# Minibinder variants against an Aerococcus methyltransferase domain protein

The target is a methyltransferase domain protein from Aerococcus.

Target sequence: MKTNQYALFSEVYHQIFDQTLYQNWQNYLEDQVHSRLTHQEGLKILDMACGDGRLTLELAKAGYDVTGMDLSEEMLSIAQAEMQEAGVYVPYFQADMRSFKTETSYDLISIFCDSICYLDSLADLEATFKACYEALEKGGLLLFDIHSSYQMNCIYPDFQWVDSWDDAVFTWQSDQLRGPNTIDHLLNIFVKDEASQLYQRFEEVHQEQIWPLKNYQEALLSSGFTDIQITADFSQDKPSQKSRRLFFSCKK

Starting binder: PPFLKLDLETLLKVYELFSKYSDEEMNEYIEYIKKWPTSMLKMFLMMASLMFSRSKKMVKSGKIKKEDEEKLKYLMYWLKRIIEVIEDELKKR

Backbone model:
Amino acid sequence: MKTNQYALFSEVYHQIFDQTLYQNWQNYLEDQVHSRLTHQEGLKILDMACGDGRLTLELAKAGYDVTGMDLSEEMLSIAQAEMQEAGVYVPYFQADMRSFKTETSYDLISIFCDSICYLDSLADLEATFKACYEALEKGGLLLFDIHSSYQMNCIYPDFQWVDSWDDAVFTWQSDQLRGPNTIDHLLNIFVKDEASQLYQRFEEVHQEQIWPLKNYQEALLSSGFTDIQITADFSQDKPSQKSRRLFFSCKK
Amino acid sequence: PPFLKLDLETLLKVYELFSKYSDEEMNEYIEYIKKWPTSMLKMFLMMASLMFSRSKKMVKSGKIKKEDEEKLKYLMYWLKRIIEVIEDELKKR
Repeated sequence: MKTNQYALFSEVYHQIFDQTLYQNWQNYLEDQVHSRLTHQEGLKILDMACGDGRLTLELAKAGYDVTGMDLSEEMLSIAQAEMQEAGVYVPYFQADMRSFKTETSYDLISIFCDSICYLDSLADLEATFKACYEALEKGGLLLFDIHSSYQMNCIYPDFQWVDSWDDAVFTWQSDQLRGPNTIDHLLNIFVKDEASQLYQRFEEVHQEQIWPLKNYQEALLSSGFTDIQITADFSQDKPSQKSRRLFFSCKK
Repeated sequence: PPFLKLDLETLLKVYELFSKYSDEEMNEYIEYIKKWPTSMLKMFLMMASLMFSRSKKMVKSGKIKKEDEEKLKYLMYWLKRIIEVIEDELKKR
């Protein structure tokens, strides 16, 4: 069976890049299941924008009936390799969060790690909320997190990070090139080739935006969600002016 | 955003991952790499290049255990093979 062609790649990727504390999102999800759902067993969960499936896999290891969804076939190939190495089955499918349709209705949909901040417009946000609403069971939950306005407008602007070795440089620069409530992350890795003495450049650009909370609430309400709760930083507390990550918990 | 980690502990963990495979299995894996999408090839090239460069620097420093130097040299051998194969494949595309 040649189902693990990405296995070495995915484990290497995890070792050098994946420093995310996925336990925090898992703990938040479990708190919401306990406090907001009427049943606690046999839950069907959709983890949207699952990327390489690291959080999805942790949920599956914890015993949840979880499915992963992402736009990138390449990331899902990594997720499938990691699933097989762990000996845990997780169904994955490729779809766009703005327009996906499923035959399965879920008890809970998650869009974690500020993934929803990559949407380009309020229309896309509205389309995403409507697609999620249709995919949920009555009484189900939509959970997602965004960067706060404090994070986007006070912390990230002019952020610069440089890690430098004799033969490699990593840079991370974040700027508000598109104005308030937006952030552009420019990541560069330069690696020296000893034979040529030249550096090879690897670049990524990540663009995130948020809207005023009222816009999220209006879009959620117009999609049919109710009982919208907003908390901060993985807690059950209301946001403060210096909260960095906001969590929405929305009932169908 | 990603947080990049390339210290000795991490490189030795990558060594352990590579060492699970026999030389024959590694050669077969490298042949499969040639079939990957361009985006995956570029990502692996970046990762392999970083790890190779850091490992080479640590070995040249003389400041790590001899046992760890041998592990990093083993890792560097396969990383170099991966880099070369990916670079050749990208030239064709």

All structures and binding effects here are computed, and none has been tested experimentally.

## Lys60Arg

The Lys60Arg variant, built from the starting binder, is predicted to be neither stronger nor weaker. Lys60, in the binder's third helix, has no stable contact with the target, and arginine only grazes target Asp166. The starting binder remains the working design.

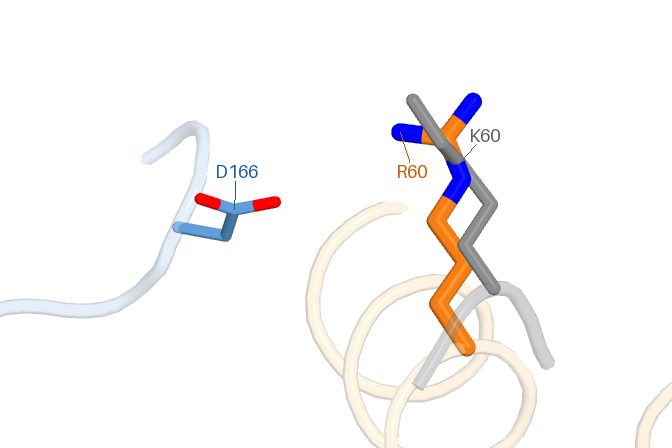
Lys60Arg beside target Asp166, with the old side chain in gray, the new one in orange and target residues in blue. Only one of the repeated predictions is pictured each time, with dashes for its possible hydrogen bonds; a bond that most other predictions lack is treated as absent in the text.

## Arg54Met

After Arg54Met, the predicted affinity is about the same. Both side chains reach from helix 3 to target Trp165, suggesting that this contact needs a long aliphatic stretch more than a charge. Binder Lys57 loses its salt bridge to target Asp166, and the change is not kept.

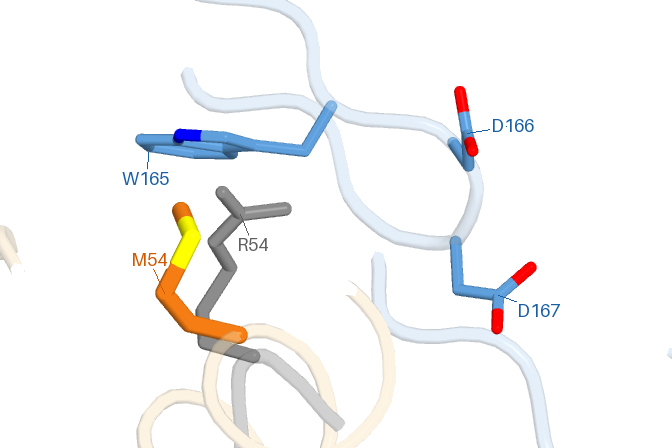
Arg54Met with target Trp165, Asp166 and Asp167.

## Leu50Val

The modeled complex suggests that Leu50Val leaves binding essentially unchanged. Leucine in helix 3 rests against target strand residues Ile189 and Val191, which the shorter valine only brushes. The looser fit appears tolerable, but leucine stays.

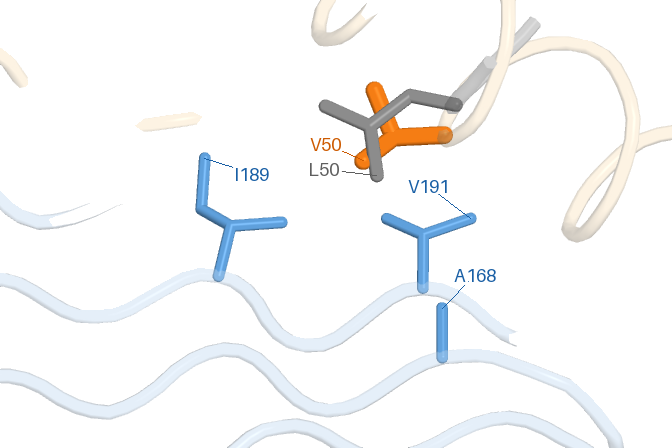
Leu50Val with target Ala168, Ile189 and Val191.

## Leu45Ile

The Leu45Ile form is expected to grip the target about as tightly as the working design. Either isomer presents a hydrophobic surface from helix 3 to target Phe202, so the branching probably matters little. Leu45 is retained.

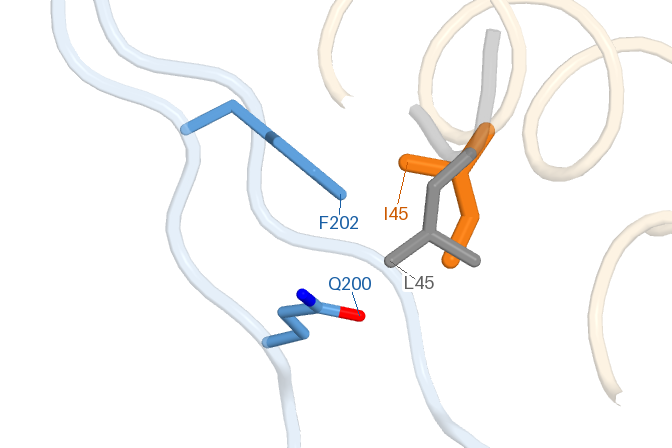
Leu45Ile with target Gln200 and Phe202.

## Glu87Asn

Built from the working design, the Glu87Asn variant is predicted to be the stronger binder. Glutamate in helix 4 hardly reaches target Gln200, whereas asparagine hydrogen bonds to it. A neutral amide can both donate and accept hydrogen bonds, and it may also sit more comfortably than a carboxylate near target Asp193. This variant becomes the working design.

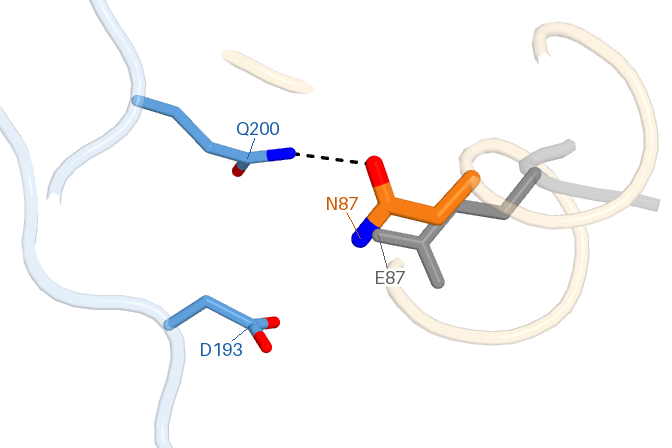
Glu87Asn with target Asp193 and Gln200.

## Leu6Phe

With Leu6Phe, the computed affinity is lower. In the binder's N-terminal loop, phenylalanine lies against target Ile16, which leucine only skims. Elsewhere, binder Ser39 loses its packing against target Glu74. The local contacts do not explain the decline, and the change is set aside.

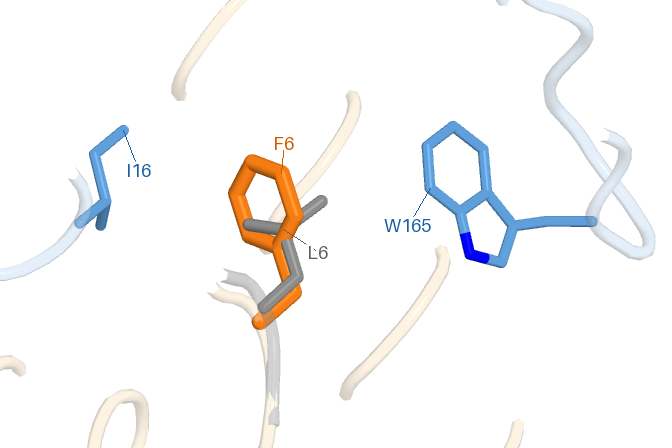
Leu6Phe with target Ile16 and Trp165.

## Phe3His/Ser49Asn/Asn87Gly

Modeling suggests that Phe3His/Ser49Asn/Asn87Gly loosens binding. His3, in the N-terminal loop, keeps the backbone hydrogen bond to target Asp18 but gives up phenylalanine's packing on target Phe17. Asn49 in helix 3 adds hydrogen bonds to target Asp193 and the Glu194 backbone, while Gly87 forfeits the one to target Gln200. The losses may outweigh the gains, though no change is isolated. None is kept.

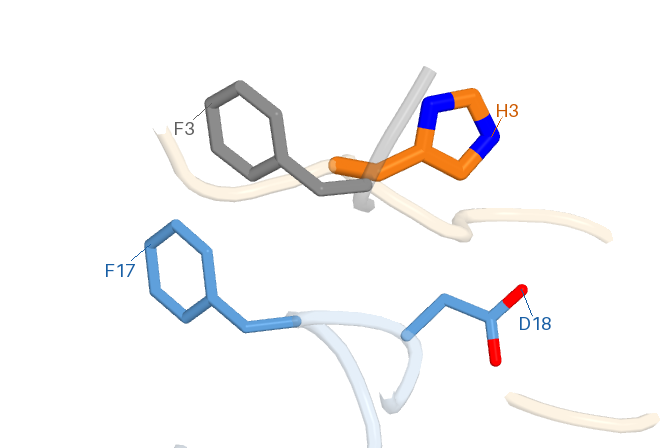
Phe3His with target Phe17 and Asp18.

## Lys57Ser

The Lys57Ser form is predicted to hold the target more tightly. In the working design, this helix 3 lysine makes only glancing contact with target Trp165 and Asp166. Serine settles against Trp165, and binder Leu4 regains contact with target Phe170. A small side chain may let the helix sit more snugly here. Ser57 joins the working design.

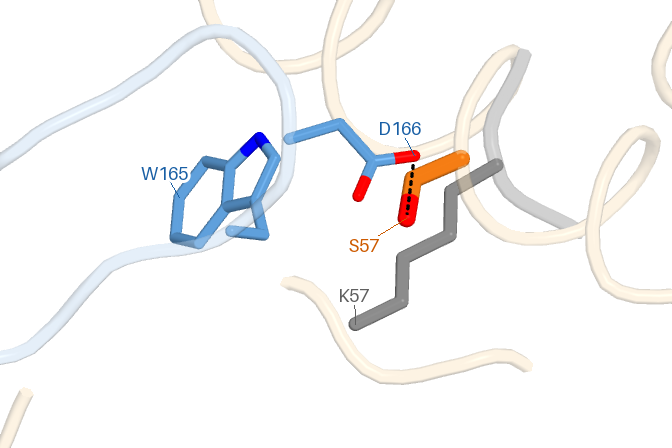
Lys57Ser with target Trp165 and Asp166.

## Leu17Ile/Lys56Arg/Lys60Leu

The Leu17Ile/Lys56Arg/Lys60Leu variant is modeled as neither stronger nor weaker. Ile17 in helix 1 covers target Glu11 and Val12 as leucine does. In helix 3, Arg56 keeps the salt bridge to target Asp167 but loses the one to Glu194, and Leu60 drops a marginal contact with target Asp166. The working design stands.

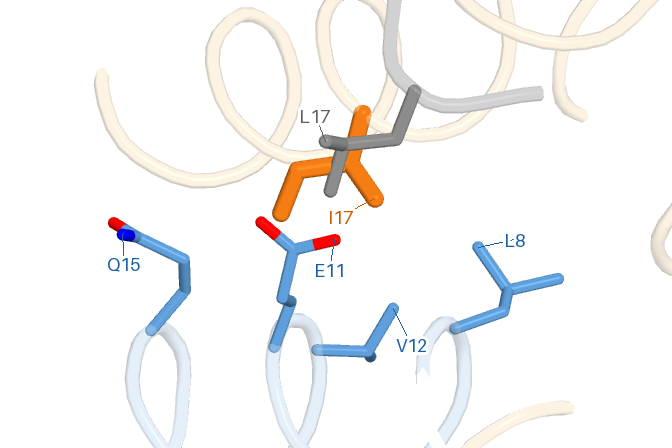
Leu17Ile with target Leu8, Glu11, Val12 and Gln15.

## Tyr21Glu/Leu50Gly/Lys60Ser

After Tyr21Glu/Leu50Gly/Lys60Ser, the predicted affinity is lower. Glu21, in a binder loop, loses tyrosine's faint contact with target Leu8, and Ser60 remains peripheral. Gly50 removes the side chain that lies against target Trp165 and Ile189. Since glycine also destabilizes helices, it is a plausible cause, but it is not tested alone. All three changes are dropped.

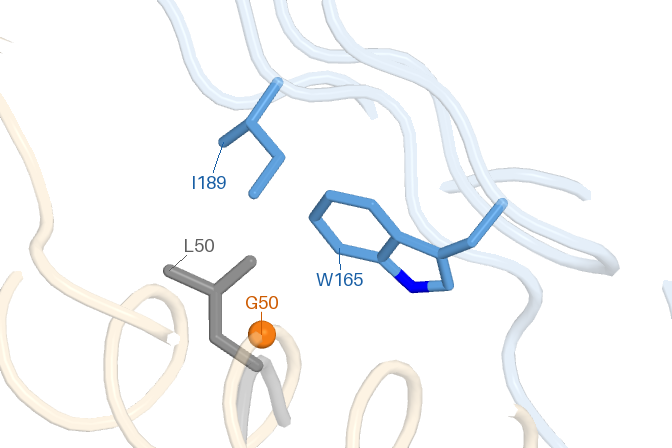
Leu50Gly with target Trp165 and Ile189.

## Phe3Pro

The modeled complex suggests that Phe3Pro makes little difference to binding. Binder Phe3 nestles among target Phe17, Phe170, Trp172 and Leu187 and forms a backbone hydrogen bond to Asp18. Proline, lacking a backbone NH, loses that bond and only brushes the target. The contacts leave this tolerance unexplained, and Phe3 stays.

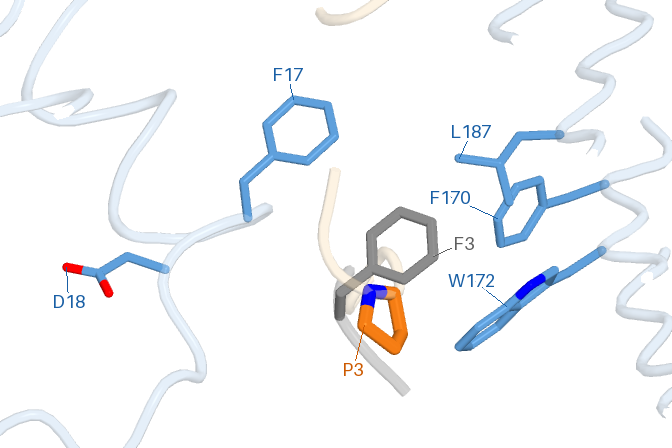
Phe3Pro with target Phe17, Asp18, Phe170, Trp172 and Leu187.

## Leu17Ile/Met46Lys/Ile83Met

The Leu17Ile/Met46Lys/Ile83Met form is expected to bind about as tightly as the working design. Ile17 again preserves leucine's contacts. Lys46 in helix 3 keeps methionine's packing on target Ile189 and Phe202 and adds a salt bridge to Glu204. In helix 4, Met83 loses a slight contact with target Asp193, and binder Asn87 loses its hydrogen bonds. These effects may cancel, and the variant is not adopted.

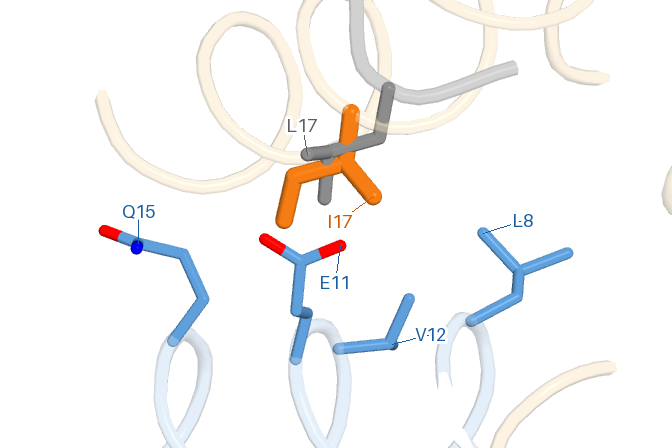
Leu17Ile with target Leu8, Glu11, Val12 and Gln15.

## Phe3Gln/Phe44Trp/Ser57Lys

The Phe3Gln/Phe44Trp/Ser57Lys variant is predicted to be the weaker binder. Gln3 retains only target Trp172 among phenylalanine's partners. Trp44 in helix 3 extends the contact with target Phe9 to Leu8 and Val12. Lys57 still touches target Trp165 but reverses an earlier favorable change, which may contribute to the decline. The working design is unchanged.

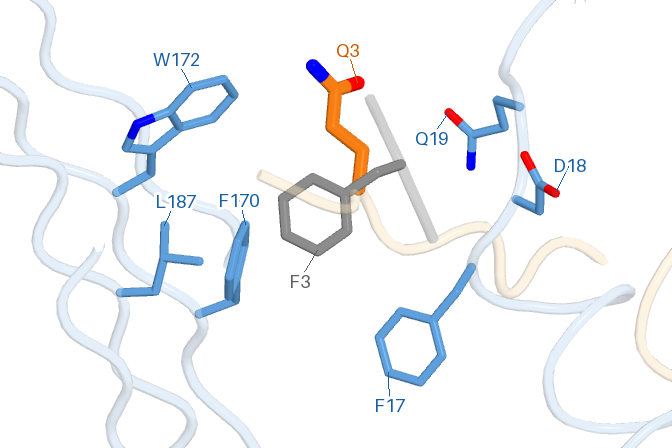
Phe3Gln with target Phe17, Asp18, Gln19, Phe170, Trp172 and Leu187.

## Leu6Phe/Lys13Gly/Phe44Trp

With Leu6Phe/Lys13Gly/Phe44Trp, the computed affinity is higher. Phe6 bridges target Ile16 and Trp165, where leucine now contacts just Trp165. Gly13 in helix 1 gives up most of lysine's contact with target Gln15, which binder Val14 picks up. Trp44 spans target Phe9 and Val12.

Broader hydrophobic coverage of this target helix may explain the gain. However, Phe6 alone and Trp44 in another combination both appear in variants predicted to be weaker, so no single change earns the credit. All three enter the working design.

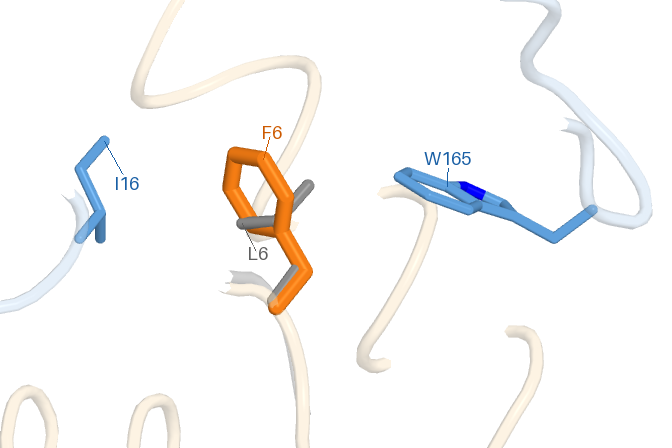
Leu6Phe with target Ile16 and Trp165.

## Phe3Trp/Tyr29Arg/Ser49Asn

Modeling suggests that Phe3Trp/Tyr29Arg/Ser49Asn weakens binding. Trp3 adds packing on target Phe17 and Leu187, Arg29 in helix 2 still touches target Leu8, and Asn49 again hydrogen bonds to target Asp193 and Glu194. However, binder Met40 and Met43 both lose contact with target Phe9, which may cost more than the new contacts supply. The changes are not carried forward.

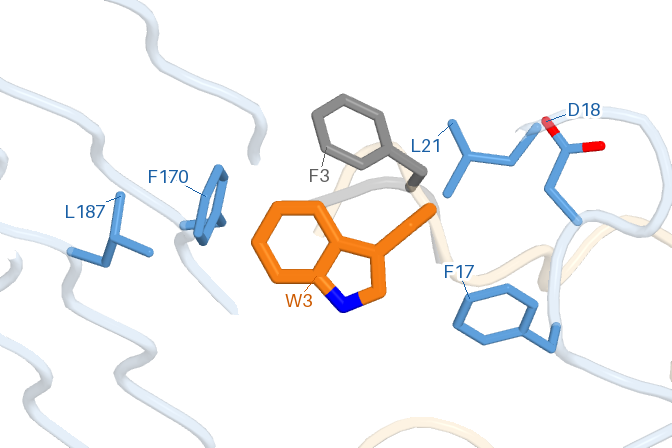
Phe3Trp with target Phe17, Asp18, Leu21, Phe170 and Leu187.

## Met40Ser

The Met40Ser form is predicted to grip the target less tightly. Methionine, near the start of helix 3, lies against target Tyr6, Phe9 and Glu74. Serine offers only a hydrogen bond to Tyr6, apparently a poor exchange for covering the aromatic rings. Met40 stays.

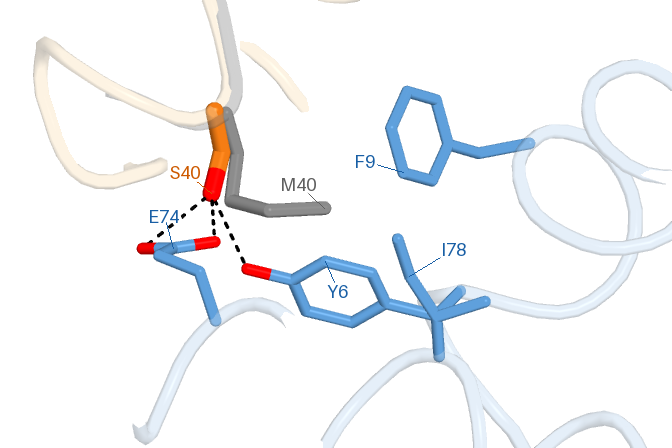
Met40Ser with target Tyr6, Phe9, Glu74 and Ile78.

## Lys5Arg

The Lys5Arg variant is modeled as about equal in binding strength to the working design. Arginine loses lysine's packing on target Asp18 but preserves the N-terminal loop's backbone hydrogen bond to target Ile16, which probably matters more. Lys5 is retained.

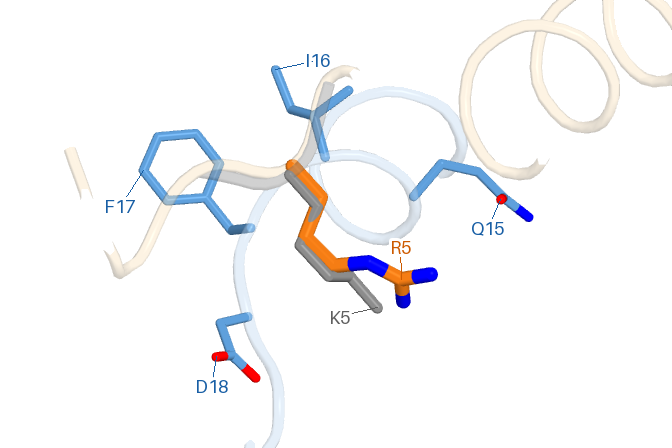
Lys5Arg with target Gln15, Ile16, Phe17 and Asp18.

## The best design and what the predictions favor

The best design carries Leu6Phe/Lys13Gly/Phe44Trp/Lys57Ser/Glu87Asn. It is predicted to bind far better than the starting binder, and its interface is modeled with confidence.

Final sequence: PPFLKFDLETLLGVYELFSKYSDEEMNEYIEYIKKWPTSMLKMWLMMASLMFSRSKSMVKSGKIKKEDEEKLKYLMYWLKRIIEVINDELKKR

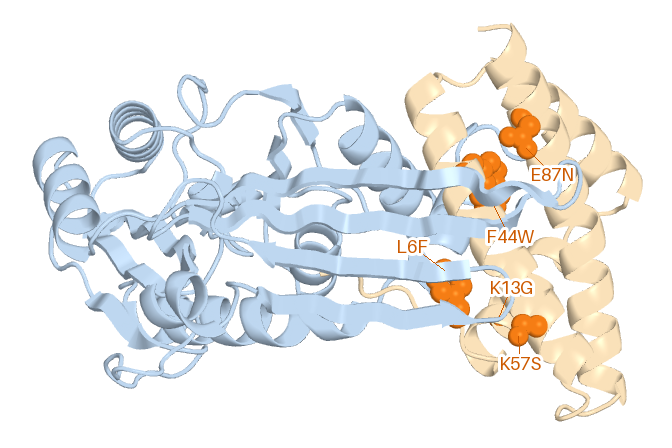
The final complex, with the target in pale blue, the binder in pale orange and side chains that differ from the start as orange spheres.

The predictions favor large hydrophobic side chains over the target's Tyr6, Phe9, Val12 and Ile16, supplied by binder Phe6, Trp36, Met40, Met43, Trp44, Met47 and Met51. Binder positions 45, 46 and 50 cover target Ile189, Val191 and Phe202, where several side chains with aliphatic surface are tolerated. The binder's N-terminal loop adds backbone hydrogen bonds to target Ile16 and Asp18.

At the polar edge, the models prefer a small serine at binder position 57, beside target Trp165 and Asp166, and a neutral asparagine at 87, facing target Asp193 and Gln200. They argue against shrinking Met40 to serine and, less directly, against glycine at 50 or 87. Extra contacts alone are no guarantee: Asn49 adds hydrogen bonds, yet both variants carrying it are predicted to bind more weakly.